The surface this binder covered, on a RidA family protein, had three parts: a proline-containing loop near the N-terminus, one face of a helix, and the loop following that helix. It offered small hydrophobic patches and exposed backbone, with an arginine and a lysine supplying positive charge.

The target sequence was: MSARAATPVNVGAVRMPAPLTHAFVVPPGSRLVFVSGLTARDGEGRTVAPGDPGGQADHILGAIDEILRASGGSIADTIKLTVYLADRSSAPAVGKARARWFTTAPLPASTMVQAALMSDDQLVEIEAVAALPAD

The binder, a helical miniprotein of 74 residues, began as: RVSQELVNELHIVLMKSKSDEIHDLAFARYNNMDDEEGMEKIYSKLMDLAEGLSPESLEAVKEIFAEIFEALAQ

The two are predicted to dock like this:
Amino acid sequence: MSARAATPVNVGAVRMPAPLTHAFVVPPGSRLVFVSGLTARDGEGRTVAPGDPGGQADHILGAIDEILRASGGSIADTIKLTVYLADRSSAPAVGKARARWFTTAPLPASTMVQAALMSDDQLVEIEAVAALPAD
Amino acid sequence: RVSQELVNELHIVLMKSKSDEIHDLAFARYNNMDDEEGMEKIYSKLMDLAEGLSPESLEAVKEIFAEIFEALAQ
Repeated sequence: MSARAATPVNVGAVRMPAPLTHAFVVPPGSRLVFVSGLTARDGEGRTVAPGDPGGQADHILGAIDEILRASGGSIADTIKLTVYLADRSSAPAVGKARARWFTTAPLPASTMVQAALMSDDQLVEIEAVAALPAD
Repeated sequence: RVSQELVNELHIVLMKSKSDEIHDLAFARYNNMDDEEGMEKIYSKLMDLAEGLSPESLEAVKEIFAEIFEALAQ
């Protein structure tokens, strides 16, 4: 386990009915990685897992992990997720997909909301922020 | 009161299971973080489903629920 590049903060008076950390404090010197919002697309740009928001979330999180590994980290270094759902009824399936990728505490800070996405067949879009230790 | 960290730890352990029923219980308890009766029902259902948990996970679940019930008894 690498040294932690961010400190989780939870406040007892704040009660959120979801698997998340309230905040992260990033110390001086940590490197921040801002991952663009991704949708579930293969190497040719075609939709992966059409009609399947959990499968789309799984694909996107795998792509985020790949991007973070190219940046010197991994998905475990994620401190914030923002999840956009075309239909909020997809939240349970997407939540189960997330749980397969975030298997140790602390869990990332999180926003999950319903929003119109840019293509009808893209049911989920996820953006992420990660914190890596100084070089 | 039951902390966010404690309920998150329980969530992490339960989601290691391959059982859809256990996964559903993992998410349901977030709606009942300070409801002792609700937590007792969830714990009872998890013990009925204990074969869906590894021995290590089952032990962790029991330890975490002991902490949850201690916190709720205050």

All the structures and effects we'll discuss were computed from predicted complexes and their interfaces, and none was measured.

At the outset, Q4 and N8 in the binder's first helix hydrogen-bonded to the backbone of target A18 and L20, while binder I12 lay against the loop around target L107. From the second helix, F27 and Y30 met the region around target P19. Binder D24 and D34 formed salt bridges with target K96 and R15, respectively. Each mutant was compared with the parent sequence, meaning the best design up to that point.

The first mutant, N32V/G52S, scored far above the starting design and became the parent sequence. Neither position, in the second and third helices, kept steady contact with the target before or after, although binder Q4 gained a hydrogen bond to the backbone of target L20. Asparagine and glycine are poor helix formers, so the replacements may have steadied the fold, but their contributions could not be separated.

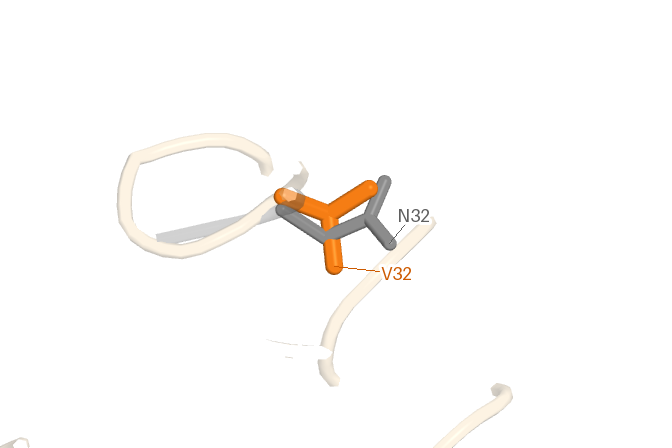
The N32V site, with no target residue near enough to draw; in close-ups, old side chains are gray, new ones orange and target residues blue. Only one of the repeated predictions is pictured each time, with dashes for its possible hydrogen bonds; the text follows the consensus of the predictions, so the two can differ.

E5P/M33R was much less likely to bind, by the model. Binder E5 had only grazed target N10, and M33 had brushed target R15, M16 and P17. The mutant could not be placed reliably on the target, leaving no new contacts to interpret.

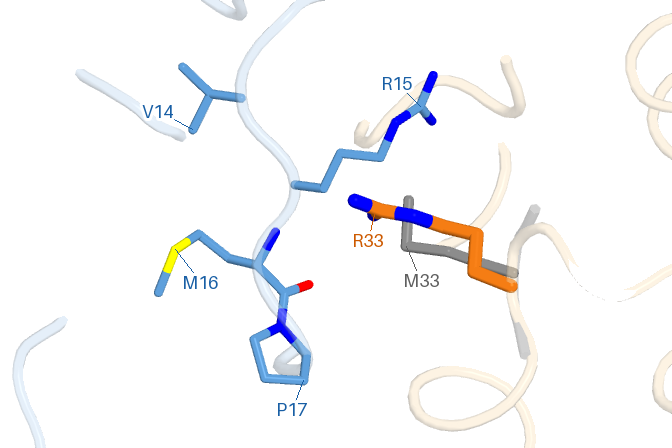
M33R beside target V14, R15, M16 and P17.

Next came E5P/H11F/K18G, which was predicted to be deleterious. The proline rested on target N10, and the phenylalanine kept the histidine's contact with target P19 while also reaching A99. Binder position 18 stayed out of contact. However, binder Q4 lost its hold on target N10 and L20, gaining a hydrogen bond to H22, and binder I12 slipped off target T103. Those losses may have outweighed the added packing.

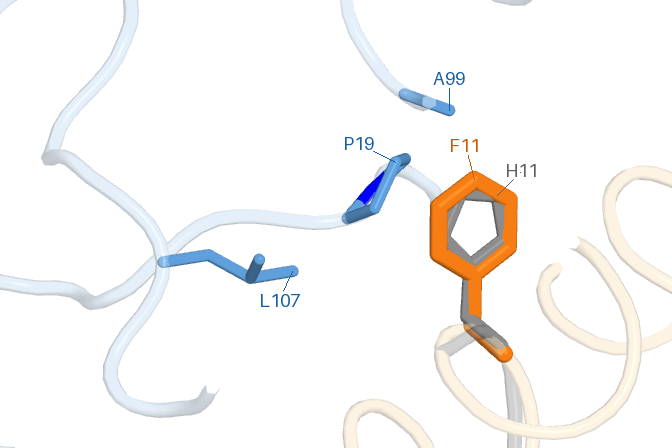
H11F, from E5P/H11F/K18G, with target P19, A99 and L107.

E5P/H11F, without the glycine, also scored below the parent sequence. The new side chains packed as before, and the same contacts with target N10, L20 and T103 disappeared. So the setback did not require K18G.

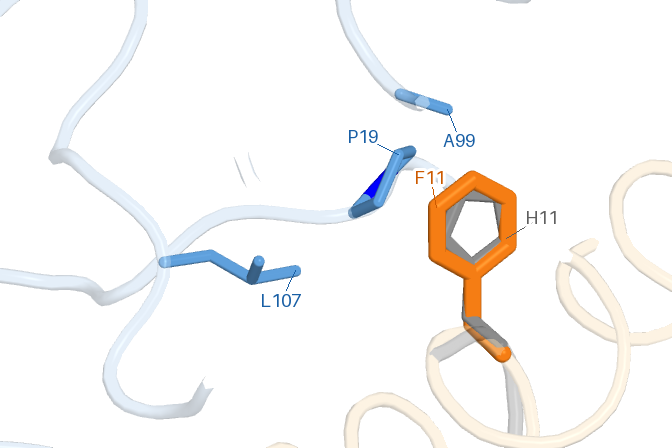
H11F, from E5P/H11F, with target P19, A99 and L107.

H11F/D20E/H23I was predicted to weaken binding greatly. Binder F11 again reached target A99, E20 turned a glancing contact with target K96 into a salt bridge, and I23 leaned on that lysine as the histidine had. Meanwhile, binder M15 lost target K96 and binder R1 left target R15. Rearrangement around the lysine may have been costly, though the contacts did not readily explain so large a drop.

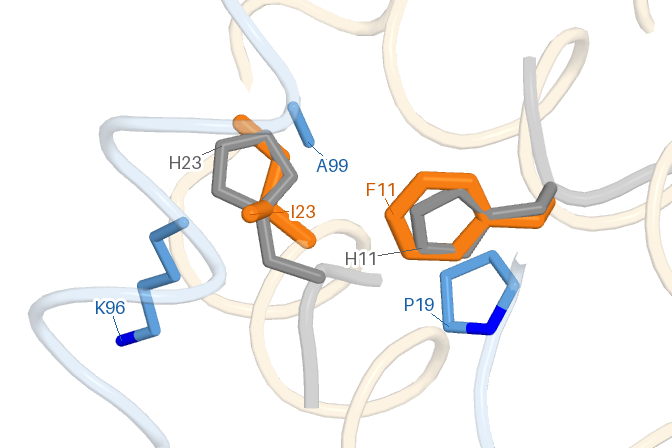
H11F and H23I with target P19, K96 and A99.

With R1E/I12M, the design was less likely to bind, by the model. The glutamate replaced a like-charge pairing with a salt bridge to target R15, but binder V2 lost its backbone hydrogen bond to that arginine. The methionine kept target T104 and L107 while giving up T103 and A105, so branched isoleucine may have fitted this loop better. Binder Q4 also lost its bond to target L20.

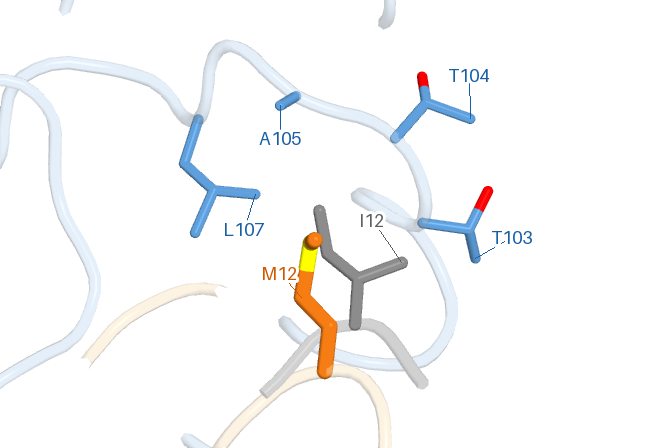
I12M against target T103, T104, A105 and L107.

R1S/Q4N scored far below the parent sequence. Serine gave up the contact that binder R1 had made with target R15. Glutamine had reached the backbone of target A18 and L20, whereas asparagine, one carbon shorter, bonded to the backbone of target V11 and lay against N10 and M16. Reach probably mattered here, although the mutation was not tested alone.

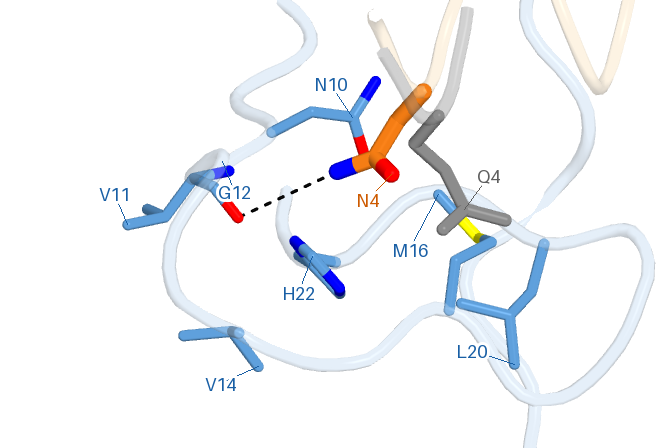
Q4N among target N10, V11, M16, L20 and H22.

The mutant N8Q/F27Y was predicted to weaken binding. Binder Q8 kept the asparagine's bond to target L20 and added bonds to target T21 and the L107 backbone. But where phenylalanine had sat against target P19, G95 and K96, tyrosine only skimmed the latter two, perhaps because its hydroxyl was hard to accommodate. Binder V2 also lost its bond to target R15, and the salt bridge to target K96 passed from binder D24 to D20.

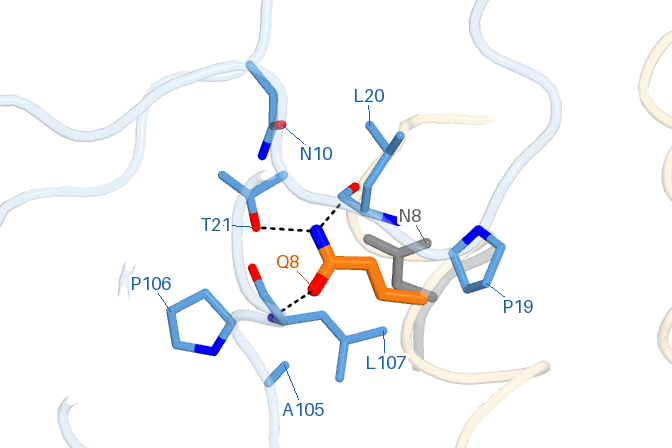
N8Q with target L20, T21, L107 and their neighbors.

N8Y/I12L was predicted to be strongly deleterious. Tyrosine traded the asparagine's backbone bond at target L20 for one at L107, and leucine held target A105 and L107 but lost T103 and T104. The binder's N-terminal contacts shifted too, with Q4 moving from target N10 toward V14, R15 and M16. A bulky ring at binder position 8 may have displaced this end of the helix.

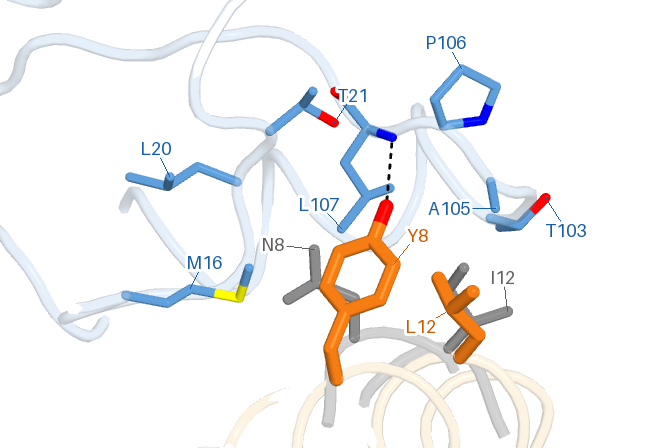
N8Y and I12L with target M16, L20, T103, A105 and L107.

For Y30F/M33F, the predicted effect was neutral, and the parent sequence stayed. Binder F30 covered target P17, A18 and P19 just as tyrosine had, suggesting that the hydroxyl was dispensable. Binder F33 settled against target R15, M16 and P17, which methionine had only brushed, while binder F27 lost target P19.

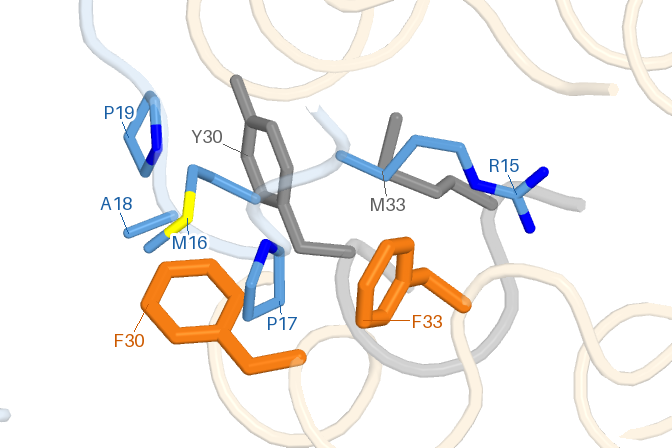
Y30F and M33F along target R15 through P19.

N8D/E21K left the design far less likely to bind, by the model. Binder position 21 had no lasting target contact in either form. Aspartate at position 8 still touched target L107, but both it and binder Q4 lacked the former bonds to the target L20 backbone. Asparagine can donate a hydrogen bond to a backbone carbonyl and charged aspartate cannot, which offered a plausible explanation.

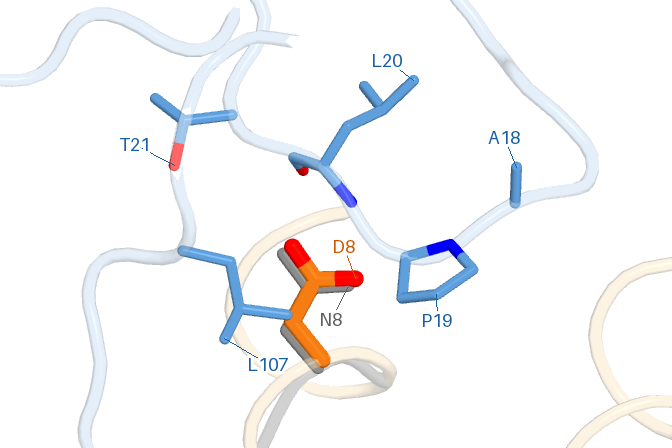
N8D near target A18, P19, L20, T21 and L107.

Q4D/D24Y scored far below the parent sequence and yielded no trustworthy bound arrangement. It removed both the amide that had bonded to the backbone of target A18 and L20 and the carboxylate that had paired with target K96. Either loss could have been responsible.

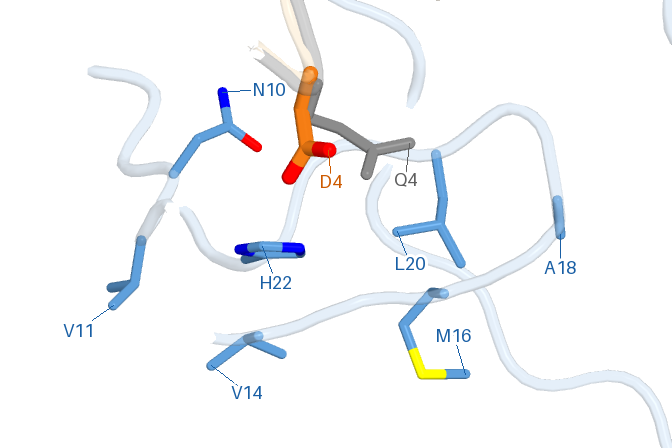
Q4D with target N10, A18, L20, H22 and nearby residues.

R29S/L46V was predicted to be beneficial, and both mutations were carried forward. Neither site, in the binder's second and third helices, engaged the target steadily before or after. Elsewhere, binder I12 lost target T103 and binder H23 lost target K96, so the contacts did not explain the gain.

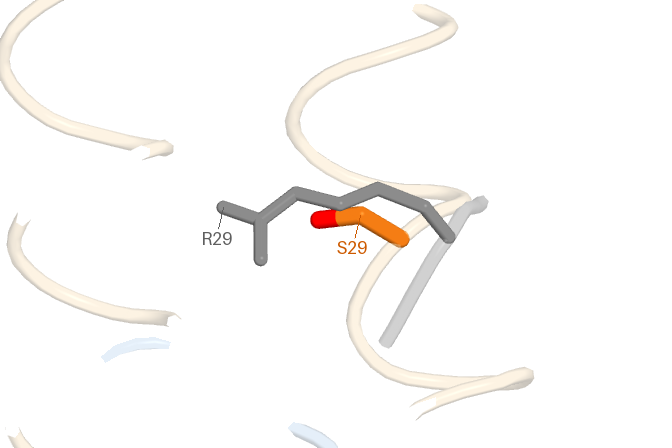
The R29S site, with no target residue close enough to be drawn.

F27L/D34Y was predicted to weaken binding sharply relative to this new parent sequence. Leucine kept target K96 but missed P19 and G95, which the phenylalanine ring had covered. Tyrosine lay against target R15 without the aspartate's salt bridge, and binder R1 and V2 lost their packing and hydrogen bond, respectively, to that arginine. Lost coverage and lost charge pairing may both have contributed.

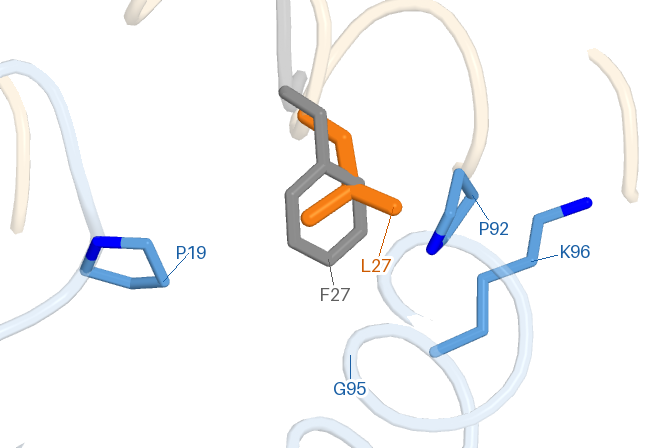
F27L facing target P19, P92, G95 and K96.

D20E/M33R/L53F scored about level with the parent sequence and was not kept. Binder E20 formed a salt bridge with target K96, which aspartate had scarcely reached, while R33 replaced a light methionine contact with a positive charge near target R15. Those effects may have offset each other. Binder position 53 remained out of contact.

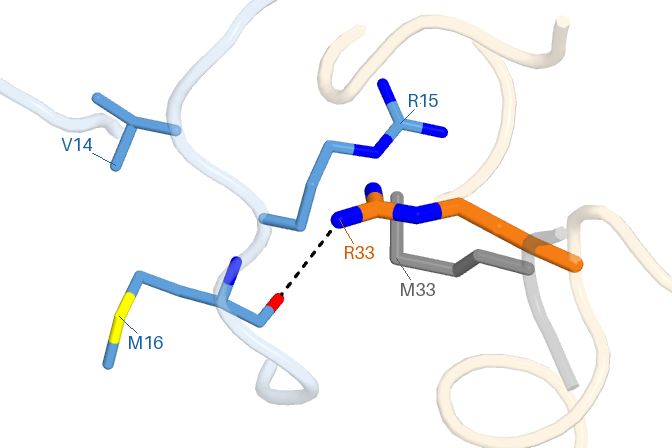
M33R near target V14, R15 and M16.

E5P/H11F/M33R was predicted to strengthen binding, and it became the parent sequence. Proline gave up the glutamate's hydrogen bond to target N10 but still rested on it, in a first helical turn where proline is often tolerated. Phenylalanine added target A99 to the histidine's P19 contact, and binder R33 again sat near target R15.

We've met all three mutations in mutants that scored below their parent sequence. This time, binder Q4 kept its contacts with target N10 and L20, so the extra packing may have come without the earlier cost. Whether that reflected the full combination or the R29S/L46V background remained unresolved.

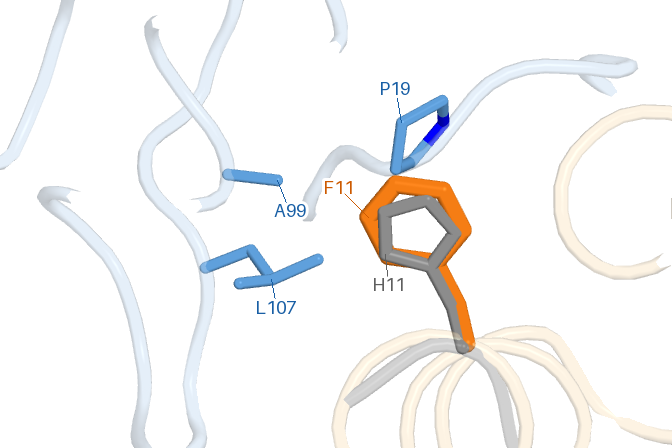
H11F, from E5P/H11F/M33R, with target P19, A99 and L107.

V7A/A50K/A71V was predicted to be neutral and was left behind. These sites, in the binder's first, third and fourth helices, made no persistent target contact with either set of side chains.

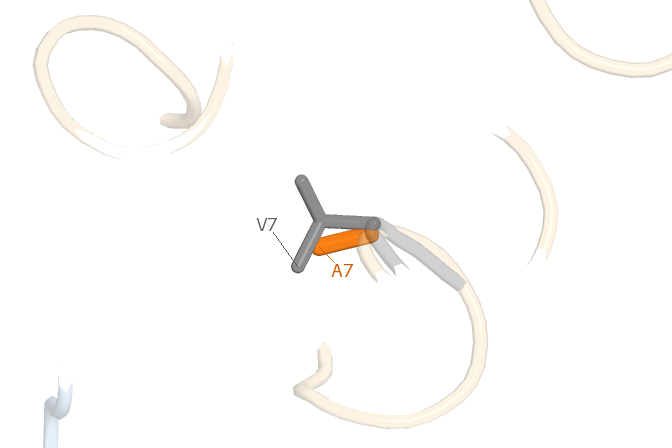
The V7A site, with no target residue within drawing distance.

F11S/F27M/Y30W was much less likely to bind, by the model. Serine lost the phenylalanine's contacts with target P19 and A99, and methionine touched target K96 in place of P19 and G95. Tryptophan preserved the tyrosine's contacts with target P17 through P19, so removing the other two rings seemed the likelier cause.

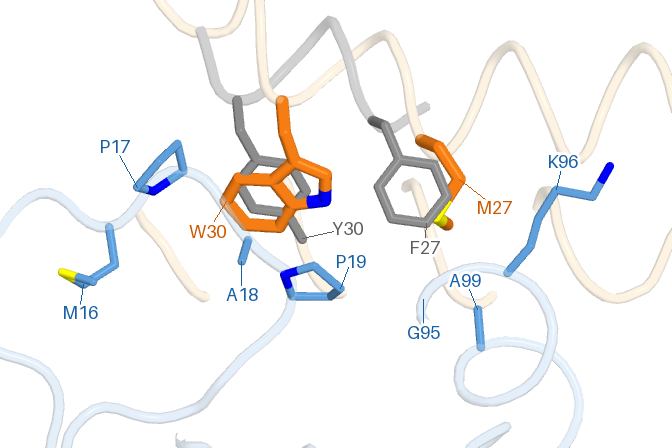
Y30W and F27M with target P17, A18, P19, G95 and K96.

The best design overall therefore carried E5P/H11F/R29S/N32V/M33R/L46V/G52S. It scored far above the start and had a confidently predicted interface.

Its sequence was: RVSQPLVNELFIVLMKSKSDEIHDLAFASYNVRDDEEGMEKIYSKVMDLAESLSPESLEAVKEIFAEIFEALAQ

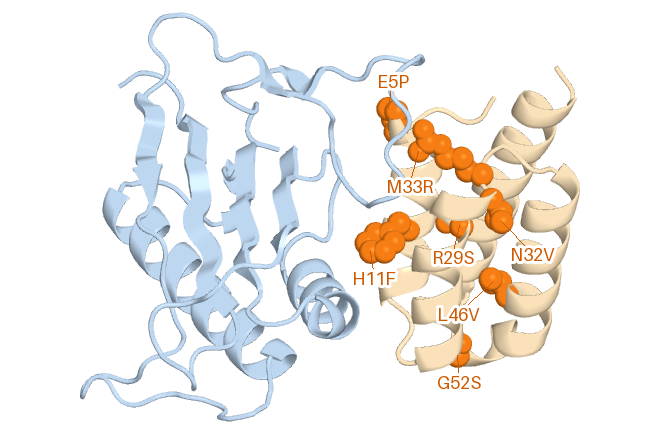
The whole final complex, with the target pale blue, the binder pale orange and side chains that differ from the start as orange spheres.

So what did this target want from a binder? The predictions favored neutral amides of the appropriate length, binder Q4 and N8, against the backbone around target A18 and L20. They favored aromatic rings at binder positions 11, 27 and 30 around target P19, although F11 was part of a gain in only one combination. Hydrophobic packing continued with binder I12 on the loop around target L107 and binder M15 on target K96 and A99. Acidic binder D24 and D34 paired with target K96 and R15, and the backbone of binder V2 also held that arginine.

The predictions disfavored mutants that shortened binder position 4, enlarged or charged position 8, replaced I12 or F27, or exchanged either of those acids for tyrosine, though each such mutation came with others. New contacts were generally poor compensation for disturbing the existing backbone hydrogen bonds. The predictions also favored some mutations away from the interface, and a second look at rejected mutations once the sequence around them had changed.